The target is a DUF3795 domain-containing protein.

Target sequence: MNNYEGVIYYHTFFIYAYVYDIINKRRYIMKMPEVSDEIMFAPCGMNCTICYRHCFSKRPCEGCLKGDRDKPKHCRVCKIKDCVREQGYKYCYECGDFPCKLIKNLERSYKKYKVSLIENSLTVREKGIGVFILEQREKYKCSECKGIISIHDRVCSECNKDYNEIL

Starting minibinder sequence: GEEEYEELKEMVEDKIENLEEYETEELLMALVIYATMLVMLYKKFPELEEIAKEVDRLILELFAKVKAKVKREEQ

Co-folded model of the target and the binder:
Amino acid sequence: MNNYEGVIYYHTFFIYAYVYDIINKRRYIMKMPEVSDEIMFAPCGMNCTICYRHCFSKRPCEGCLKGDRDKPKHCRVCKIKDCVREQGYKYCYECGDFPCKLIKNLERSYKKYKVSLIENSLTVREKGIGVFILEQREKYKCSECKGIISIHDRVCSECNKDYNEIL
Amino acid sequence: GEEEYEELKEMVEDKIENLEEYETEELLMALVIYATMLVMLYKKFPELEEIAKEVDRLILELFAKVKAKVKREEQ
């Protein structure tokens, strides 16, 4: 290794170290936002704010309404998302067939998380998305810090406090 | 060759000139990518040391500007 090669490696090392430190400080902090974004409410009734892909992913999911970037394969090929778009609806509860077979099947798989996507959708339809988001924010805000309680993992996104017995 | 170094130089210069138009996280990622590309290009074309030095200087300039931007956002 010649003298200048060492200089480039030295500069590169410090850039890597700095970027790693900043990204760890900024990117792994997942706090409950003061004002929740309505786009995080999915067509199927899921609150994407409390999804493991939002809470714990290296590149947090920004919700099903914001496109397919940074989503797992099953979300990118989701039949419910595609159906609502093809029918010209924003949310499945706008469809005359709601709750359809696809929604009922998903509802069944969410039973273990003690969440009803159908009830979420009905709440939004009857009370408005703003009221729903405020209620969800209070329910899933970590009591120990400002983190988000993931329904899939039942732990806080920040401090990892276990909420399995409480939820 | 020189083409590859010049392309990297242009990418770095764009980030320097338009710093505030990029998200900080995007700039941090760019620093890692550009530093890595410079290492790879220097290994492949060590005879082009003078252009490598020029690009290295620009990457360090971008680094300083990104550090300043991060600091402003912490206030």

All structures and binding changes here are computed predictions rather than measurements.

## Mutant 1: E4→D

Binder E4, in helix 1, has no lasting contact with the target. The binder bearing E4→D is predicted to engage the target about as tightly as the starting design, which remains the template, the best design so far. The shorter acid also finds no partner, which probably explains the tie.

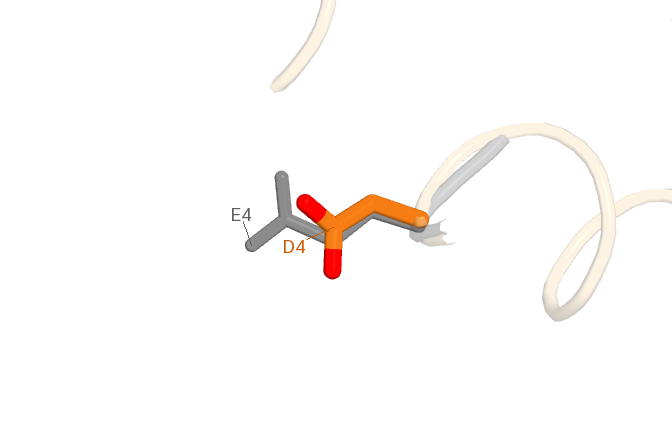
E4→D, with the old binder overlaid on the new pose, the old side chain gray and the new one orange; target residues, blue in close-ups, are too distant to appear. In every panel, a dashed line is a polar contact in that particular model; the text follows the consensus of the predictions, so the two can differ.

## Mutant 2: F63→W

Binder F63, in helix 3, rests against target F14, I15 and Y18. The F63→W mutant shows improved predicted binding and becomes the template. Tryptophan touches the same residues, so the gain may come from its larger ring covering this hydrophobic patch more fully.

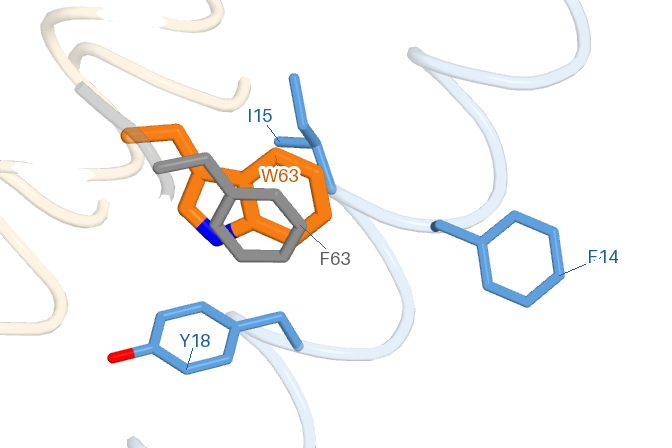
F63→W beside target F14, I15 and Y18.

## Mutant 3: K53→F, W63→M, E73→Y

In binder helix 3, K53 lies against target Y4, W63 covers target F14, I15 and Y18, and E73 forms a salt bridge with target R26. There is reason to expect that K53→F, W63→M and E73→Y together make binding far weaker, so the template stays.

The mutant cannot be placed reliably on the target, leaving its contacts unknown. Losing a charge pair while reshaping two packing sites may be too much, but no single mutation can be blamed.

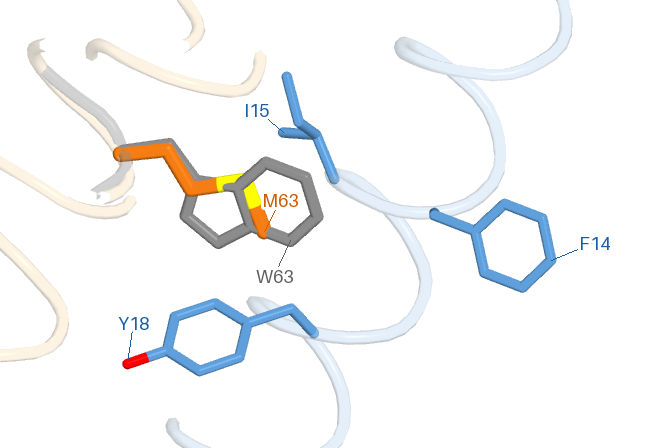
W63→M near target F14, I15 and Y18, with the mutant overlaid on the template's pose.

## Mutant 4: V39→F, I59→R, V66→T

Binder V39, in helix 2, sits against target Y9 and T12, while I59 and V66, in helix 3, only graze target I15 and Y18, respectively. Introducing V39→F, I59→R and V66→T decreases predicted affinity, and the mutations are dropped.

F39 meets target I8 and Y9, R59 hydrogen-bonds to target T12 and the I8 backbone while touching I15, and T66 still grazes target Y18. Binder K43 gains a salt bridge to target E5, but binder L28 and L38 lose their packing against target Y18 and I8. The bulkier residues may disturb the fit between helices by more than the new polar bonds repay.

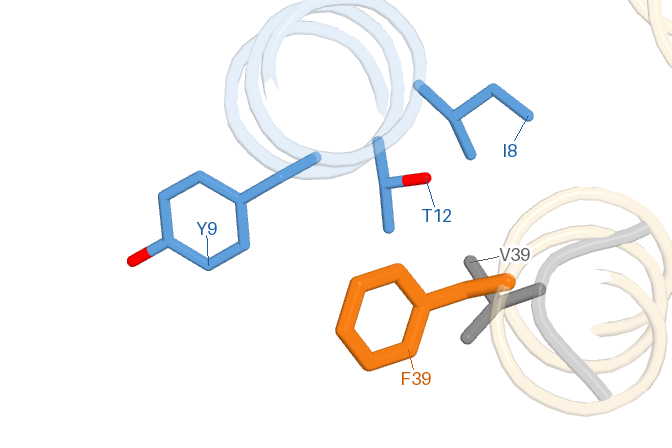
V39→F among target I8, Y9 and T12.

## Mutant 5: E21→D

Binder E21, in helix 1, has no consistent partner on the target. With E21→D installed, the design is expected to be a roughly equivalent binder, and the template keeps E21. Aspartate preserves the charge and likewise makes no regular contact, so little seems to change.

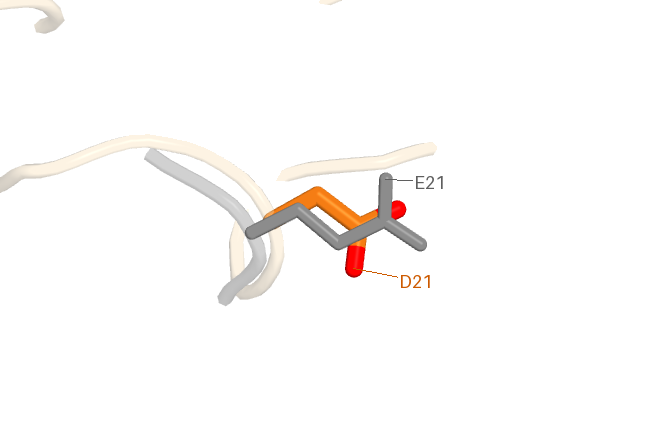
E21→D, with no target residue near enough to draw.

## Mutant 6: M29→R

Binder M29, in helix 2, makes no sustained contact with the target. Benchmarked against the template, the M29→R mutant ranks higher for predicted binding and replaces it.

Arginine lies against target I23 and Y52 and forms a salt bridge with target D153. Its long hydrocarbon stem and charged tip plausibly suit this mixed surface. Elsewhere, binder E7 pairs with target K101 and R108, and binder E21 reaches target K73. Binder T24 and E25 let go of target R26, and binder A35 leaves target I15, so the benefit may involve a wider adjustment.

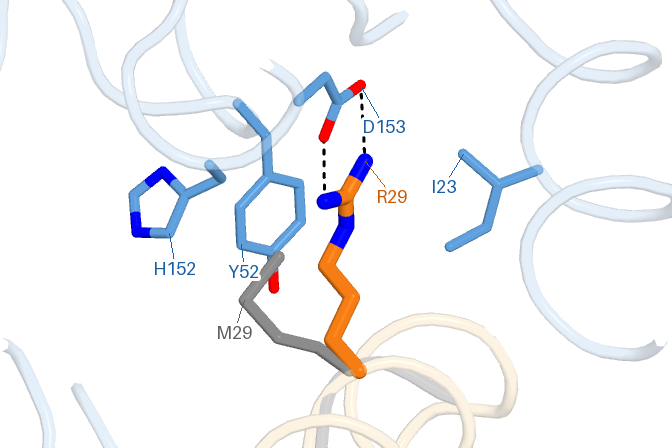
M29→R with target I23, Y52, H152 and D153, the old binder overlaid on the new pose.

## Mutant 7: L8→D

Binder L8 is a hydrophobic residue in helix 1 without a regular target contact. The binder bearing L8→D is predicted to engage the target more tightly than the template does, and the mutation is carried forward.

D8 forms a salt bridge with target R108, and binder E4 now rests against that arginine too. An additional acid probably helps helix 1 complement this positively charged part of the target.

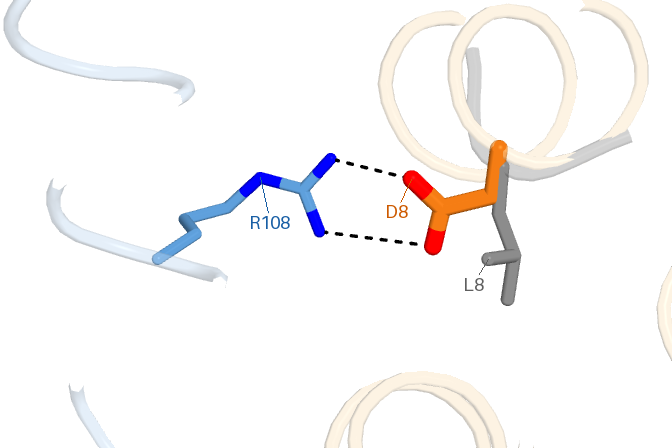
L8→D beside target R108.

## Mutant 8: E21→D

In the current template, binder E21 lies against target K73 and forms a salt bridge with it. The E21→D mutant shows essentially unchanged predicted binding, so E21 stays. Aspartate keeps both interactions, suggesting that the flexible lysine accommodates either length of acid.

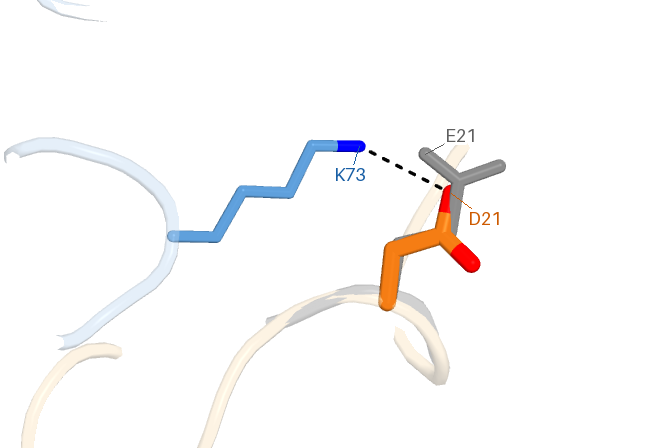
E21→D beside target K73.

## Mutant 9: E23→D, I33→L, A35→S

Binder E23, in the loop before helix 2, pairs with target R53 and touches target P72. Within helix 2, I33 contacts target S109 and Y113, and A35 contacts target T12. There is reason to expect that E23→D, I33→L and A35→S together make binding stronger, and all three enter the template.

D23 keeps the salt bridge but leaves target P72, L33 adds target K112 to its contacts, and S35 stays against target T12. Binder E26 and L31 gain packing against target H74 and V19, while binder V32 and M37 lose it against target K112 and R108. Binder R29 also comes close to target R27, a potentially repulsive neighbour. A better overall fit may outweigh these costs, but the individual contributions cannot be separated.

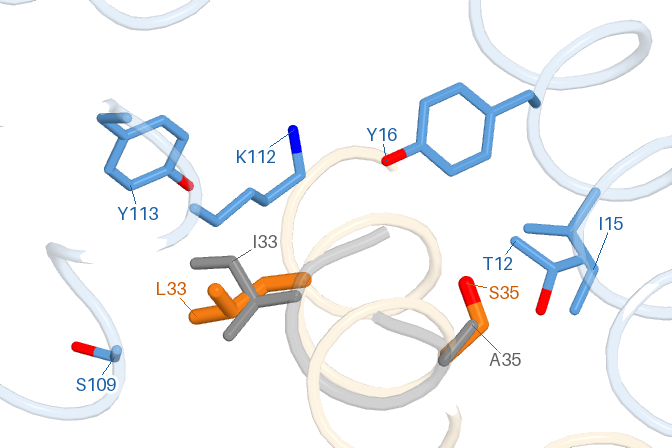
I33→L and A35→S with target T12, I15, Y16, S109, K112 and Y113.

## Mutant 10: L31→E, V32→S, M37→A

Along binder helix 2, L31 touches target V19, V32 nestles against target Y16, V19 and Y20, and M37 meets target S109. Introducing L31→E, V32→S and M37→A sharply decreases predicted affinity, and the template is retained.

No dependable bound arrangement emerges. Placing a charge and a hydroxyl against a largely nonpolar surface probably costs both packing and favorable contact with water, although trimming M37 may also contribute.

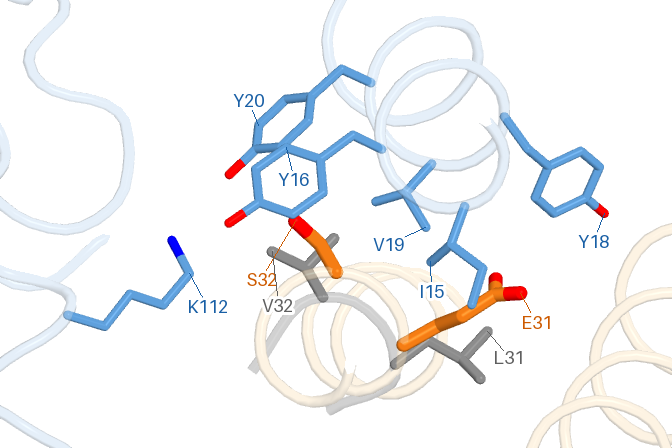
V32→S and L31→E near target I15, Y16, Y18, V19, Y20 and K112, with the mutant overlaid on the template's pose.

## Mutant 11: E26→A

Binder E26, early in helix 2, fits against target P72, K73 and H74, hydrogen-bonding to the backbone of the latter two and to the histidine side chain. With E26→A installed, the design is expected to be a far inferior binder, so E26 stays.

Alanine holds no stable contact, the binder shifts, and binder E3, E4 and E7 lose interactions with target K101 or R108. The glutamate's hydrogen bonds, which a methyl group cannot replace, appear to position the whole binder.

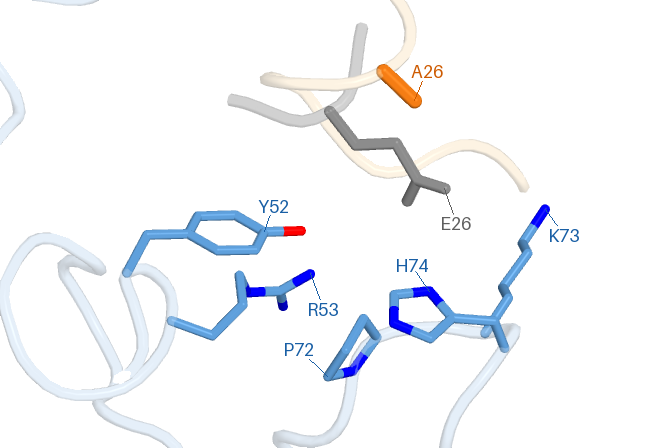
E26→A with target Y52, R53, P72, K73 and H74.

## Mutant 12: E4→D

Binder E4 now leans against target R108. Benchmarked against the template, the E4→D mutant ranks about equally for predicted binding and is not adopted. D4 keeps the contact and adds a salt bridge to the arginine. That may bring little because binder E7 and D8 already pair with the same charge.

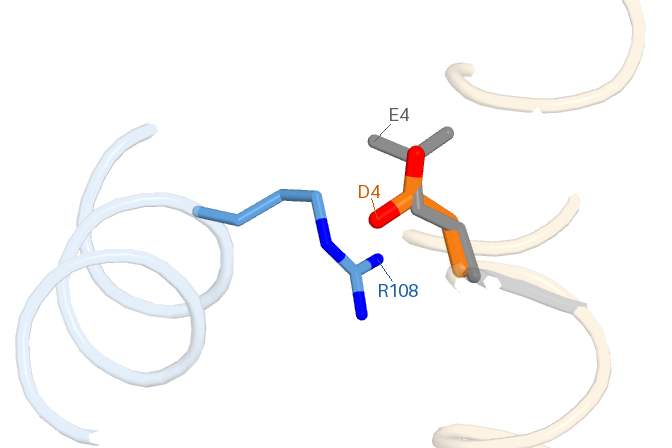
E4→D beside target R108.

## Mutant 13: D23→A

Binder D23 forms a salt bridge from the loop to target R53. The binder bearing D23→A is predicted to engage the target far less tightly than the template does, and the mutation is discarded.

A23 has no persistent partner, and binder E26 loses its packing and hydrogen bonds with target H74. The aspartate therefore seems both to supply a charge pair and to hold the nearby glutamate in place.

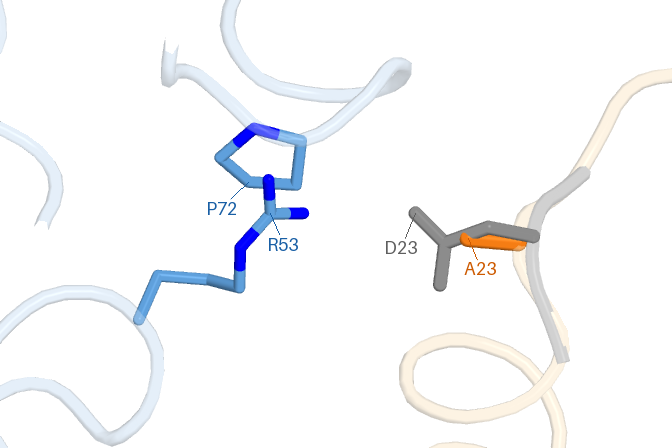
D23→A near target R53 and P72.

## Mutant 14: W63→M

Binder W63 still covers target F14, I15 and Y18. The W63→M mutant shows about the same predicted binding, and the template keeps tryptophan.

Methionine reaches the same residues, so a ring appears unnecessary here. Its flexible chain may adapt to the patch, although the contacts do not explain why tryptophan beats phenylalanine yet only matches methionine. The result also casts suspicion on the other mutations in mutant 3, with the caution that the template has since changed.

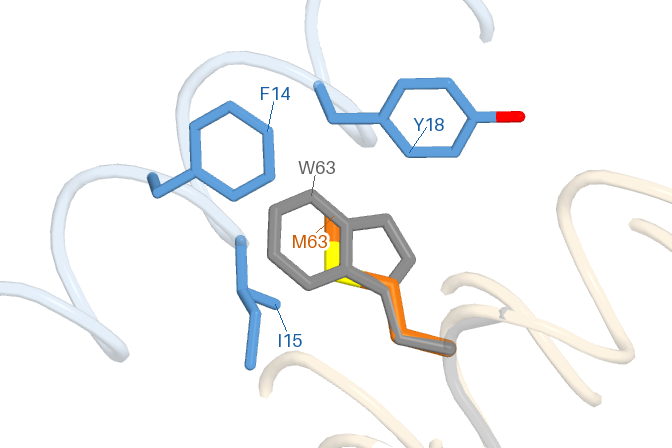
W63→M beside target F14, I15 and Y18.

## Mutant 15: D8→E

Binder D8 forms a salt bridge with target R108. There is reason to expect that D8→E makes binding weaker, so D8 is retained. Glutamate carries the same charge but, like the original leucine, makes no lasting contact. Its extra methylene probably puts the carboxylate in a less suitable position.

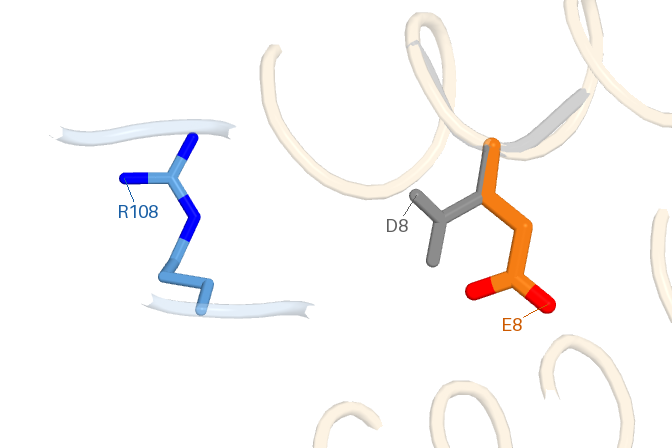
D8→E near target R108.

## Mutant 16: Y22→H, L28→F, L41→Y

Binder Y22, in the loop, rests against target K73. In helix 2, L28 contacts target Y18, V19, I22 and I23, while L41 just brushes target R108. Introducing Y22→H, L28→F and L41→Y decreases predicted affinity, and the template stands.

H22 only skims target K73 and H74, F28 keeps the leucine's partners, and Y41 hydrogen-bonds to target K112. Binder E7 and D8 gain salt bridges to that lysine, and E7 also settles against target R108. However, binder E3 loses its bridge to target K101, and binder E4 and D8 lose their interactions with target R108. Looser loop packing or the rearranged charge pairs could account for the decline, which cannot be assigned to one mutation.

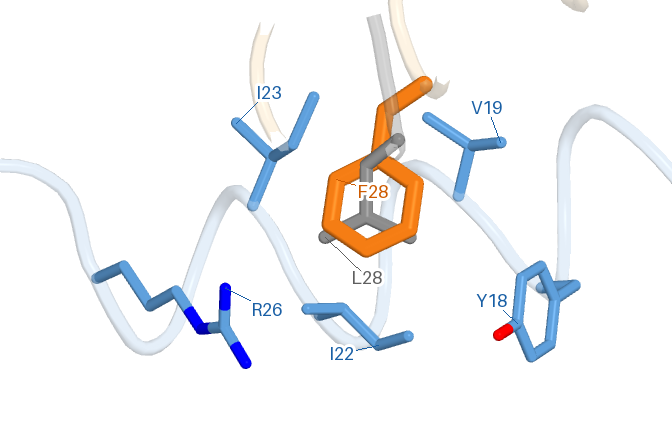
L28→F with target Y18, V19, I22, I23 and R26.

## What the target wants

The best design overall is mutant 9, predicted to bind far better than the start, with a confidently modelled interface. It carries L8→D, E23→D, M29→R, I33→L, A35→S and F63→W.

Final sequence: GEEEYEEDKEMVEDKIENLEEYDTEELLRALVLYSTMLVMLYKKFPELEEIAKEVDRLILELWAKVKAKVKREEQ

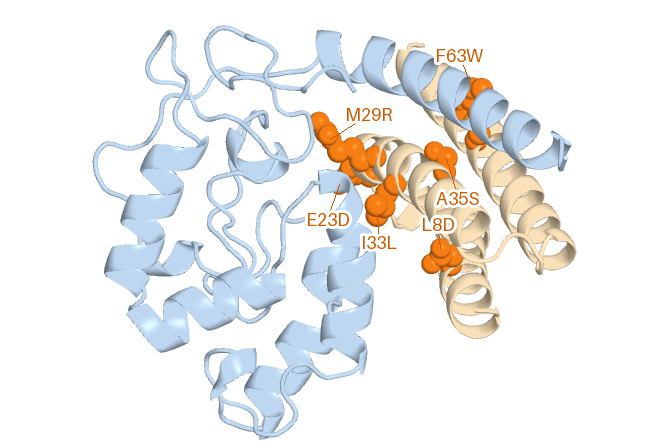
The whole final complex, with the target pale blue, the binder pale orange and the side chains that differ from the start as orange spheres.

The predictions favor a largely hydrophobic face against the target helix spanning Y4 to I23. Binder L28, L31, V32, L38 and V39 supply it from helix 2, and L60, W63 and V70 from helix 3, with methionine serving about as well at 63. Binder T36, K43 and D56 add hydrogen bonds to this helix, though their importance is untested.

Around that core, the predictions favor well-placed charges. The clearest anchors are binder D23, paired with target R53, and binder E26, hydrogen-bonded to target K73 and H74. Arginine is favored at binder position 29, facing target D153, as is an acidic helix 1 facing target K101 and R108. Either acid serves at binder positions 4 and 21, whereas position 8 prefers aspartate.

The predictions argue against removing the acid at binder position 23 or 26, or lengthening the one at 8. Less certainly, because the evidence comes from combined mutations, they also disfavor polar residues at binder positions 31 and 32 and bulky aromatic rings at 28 and 39.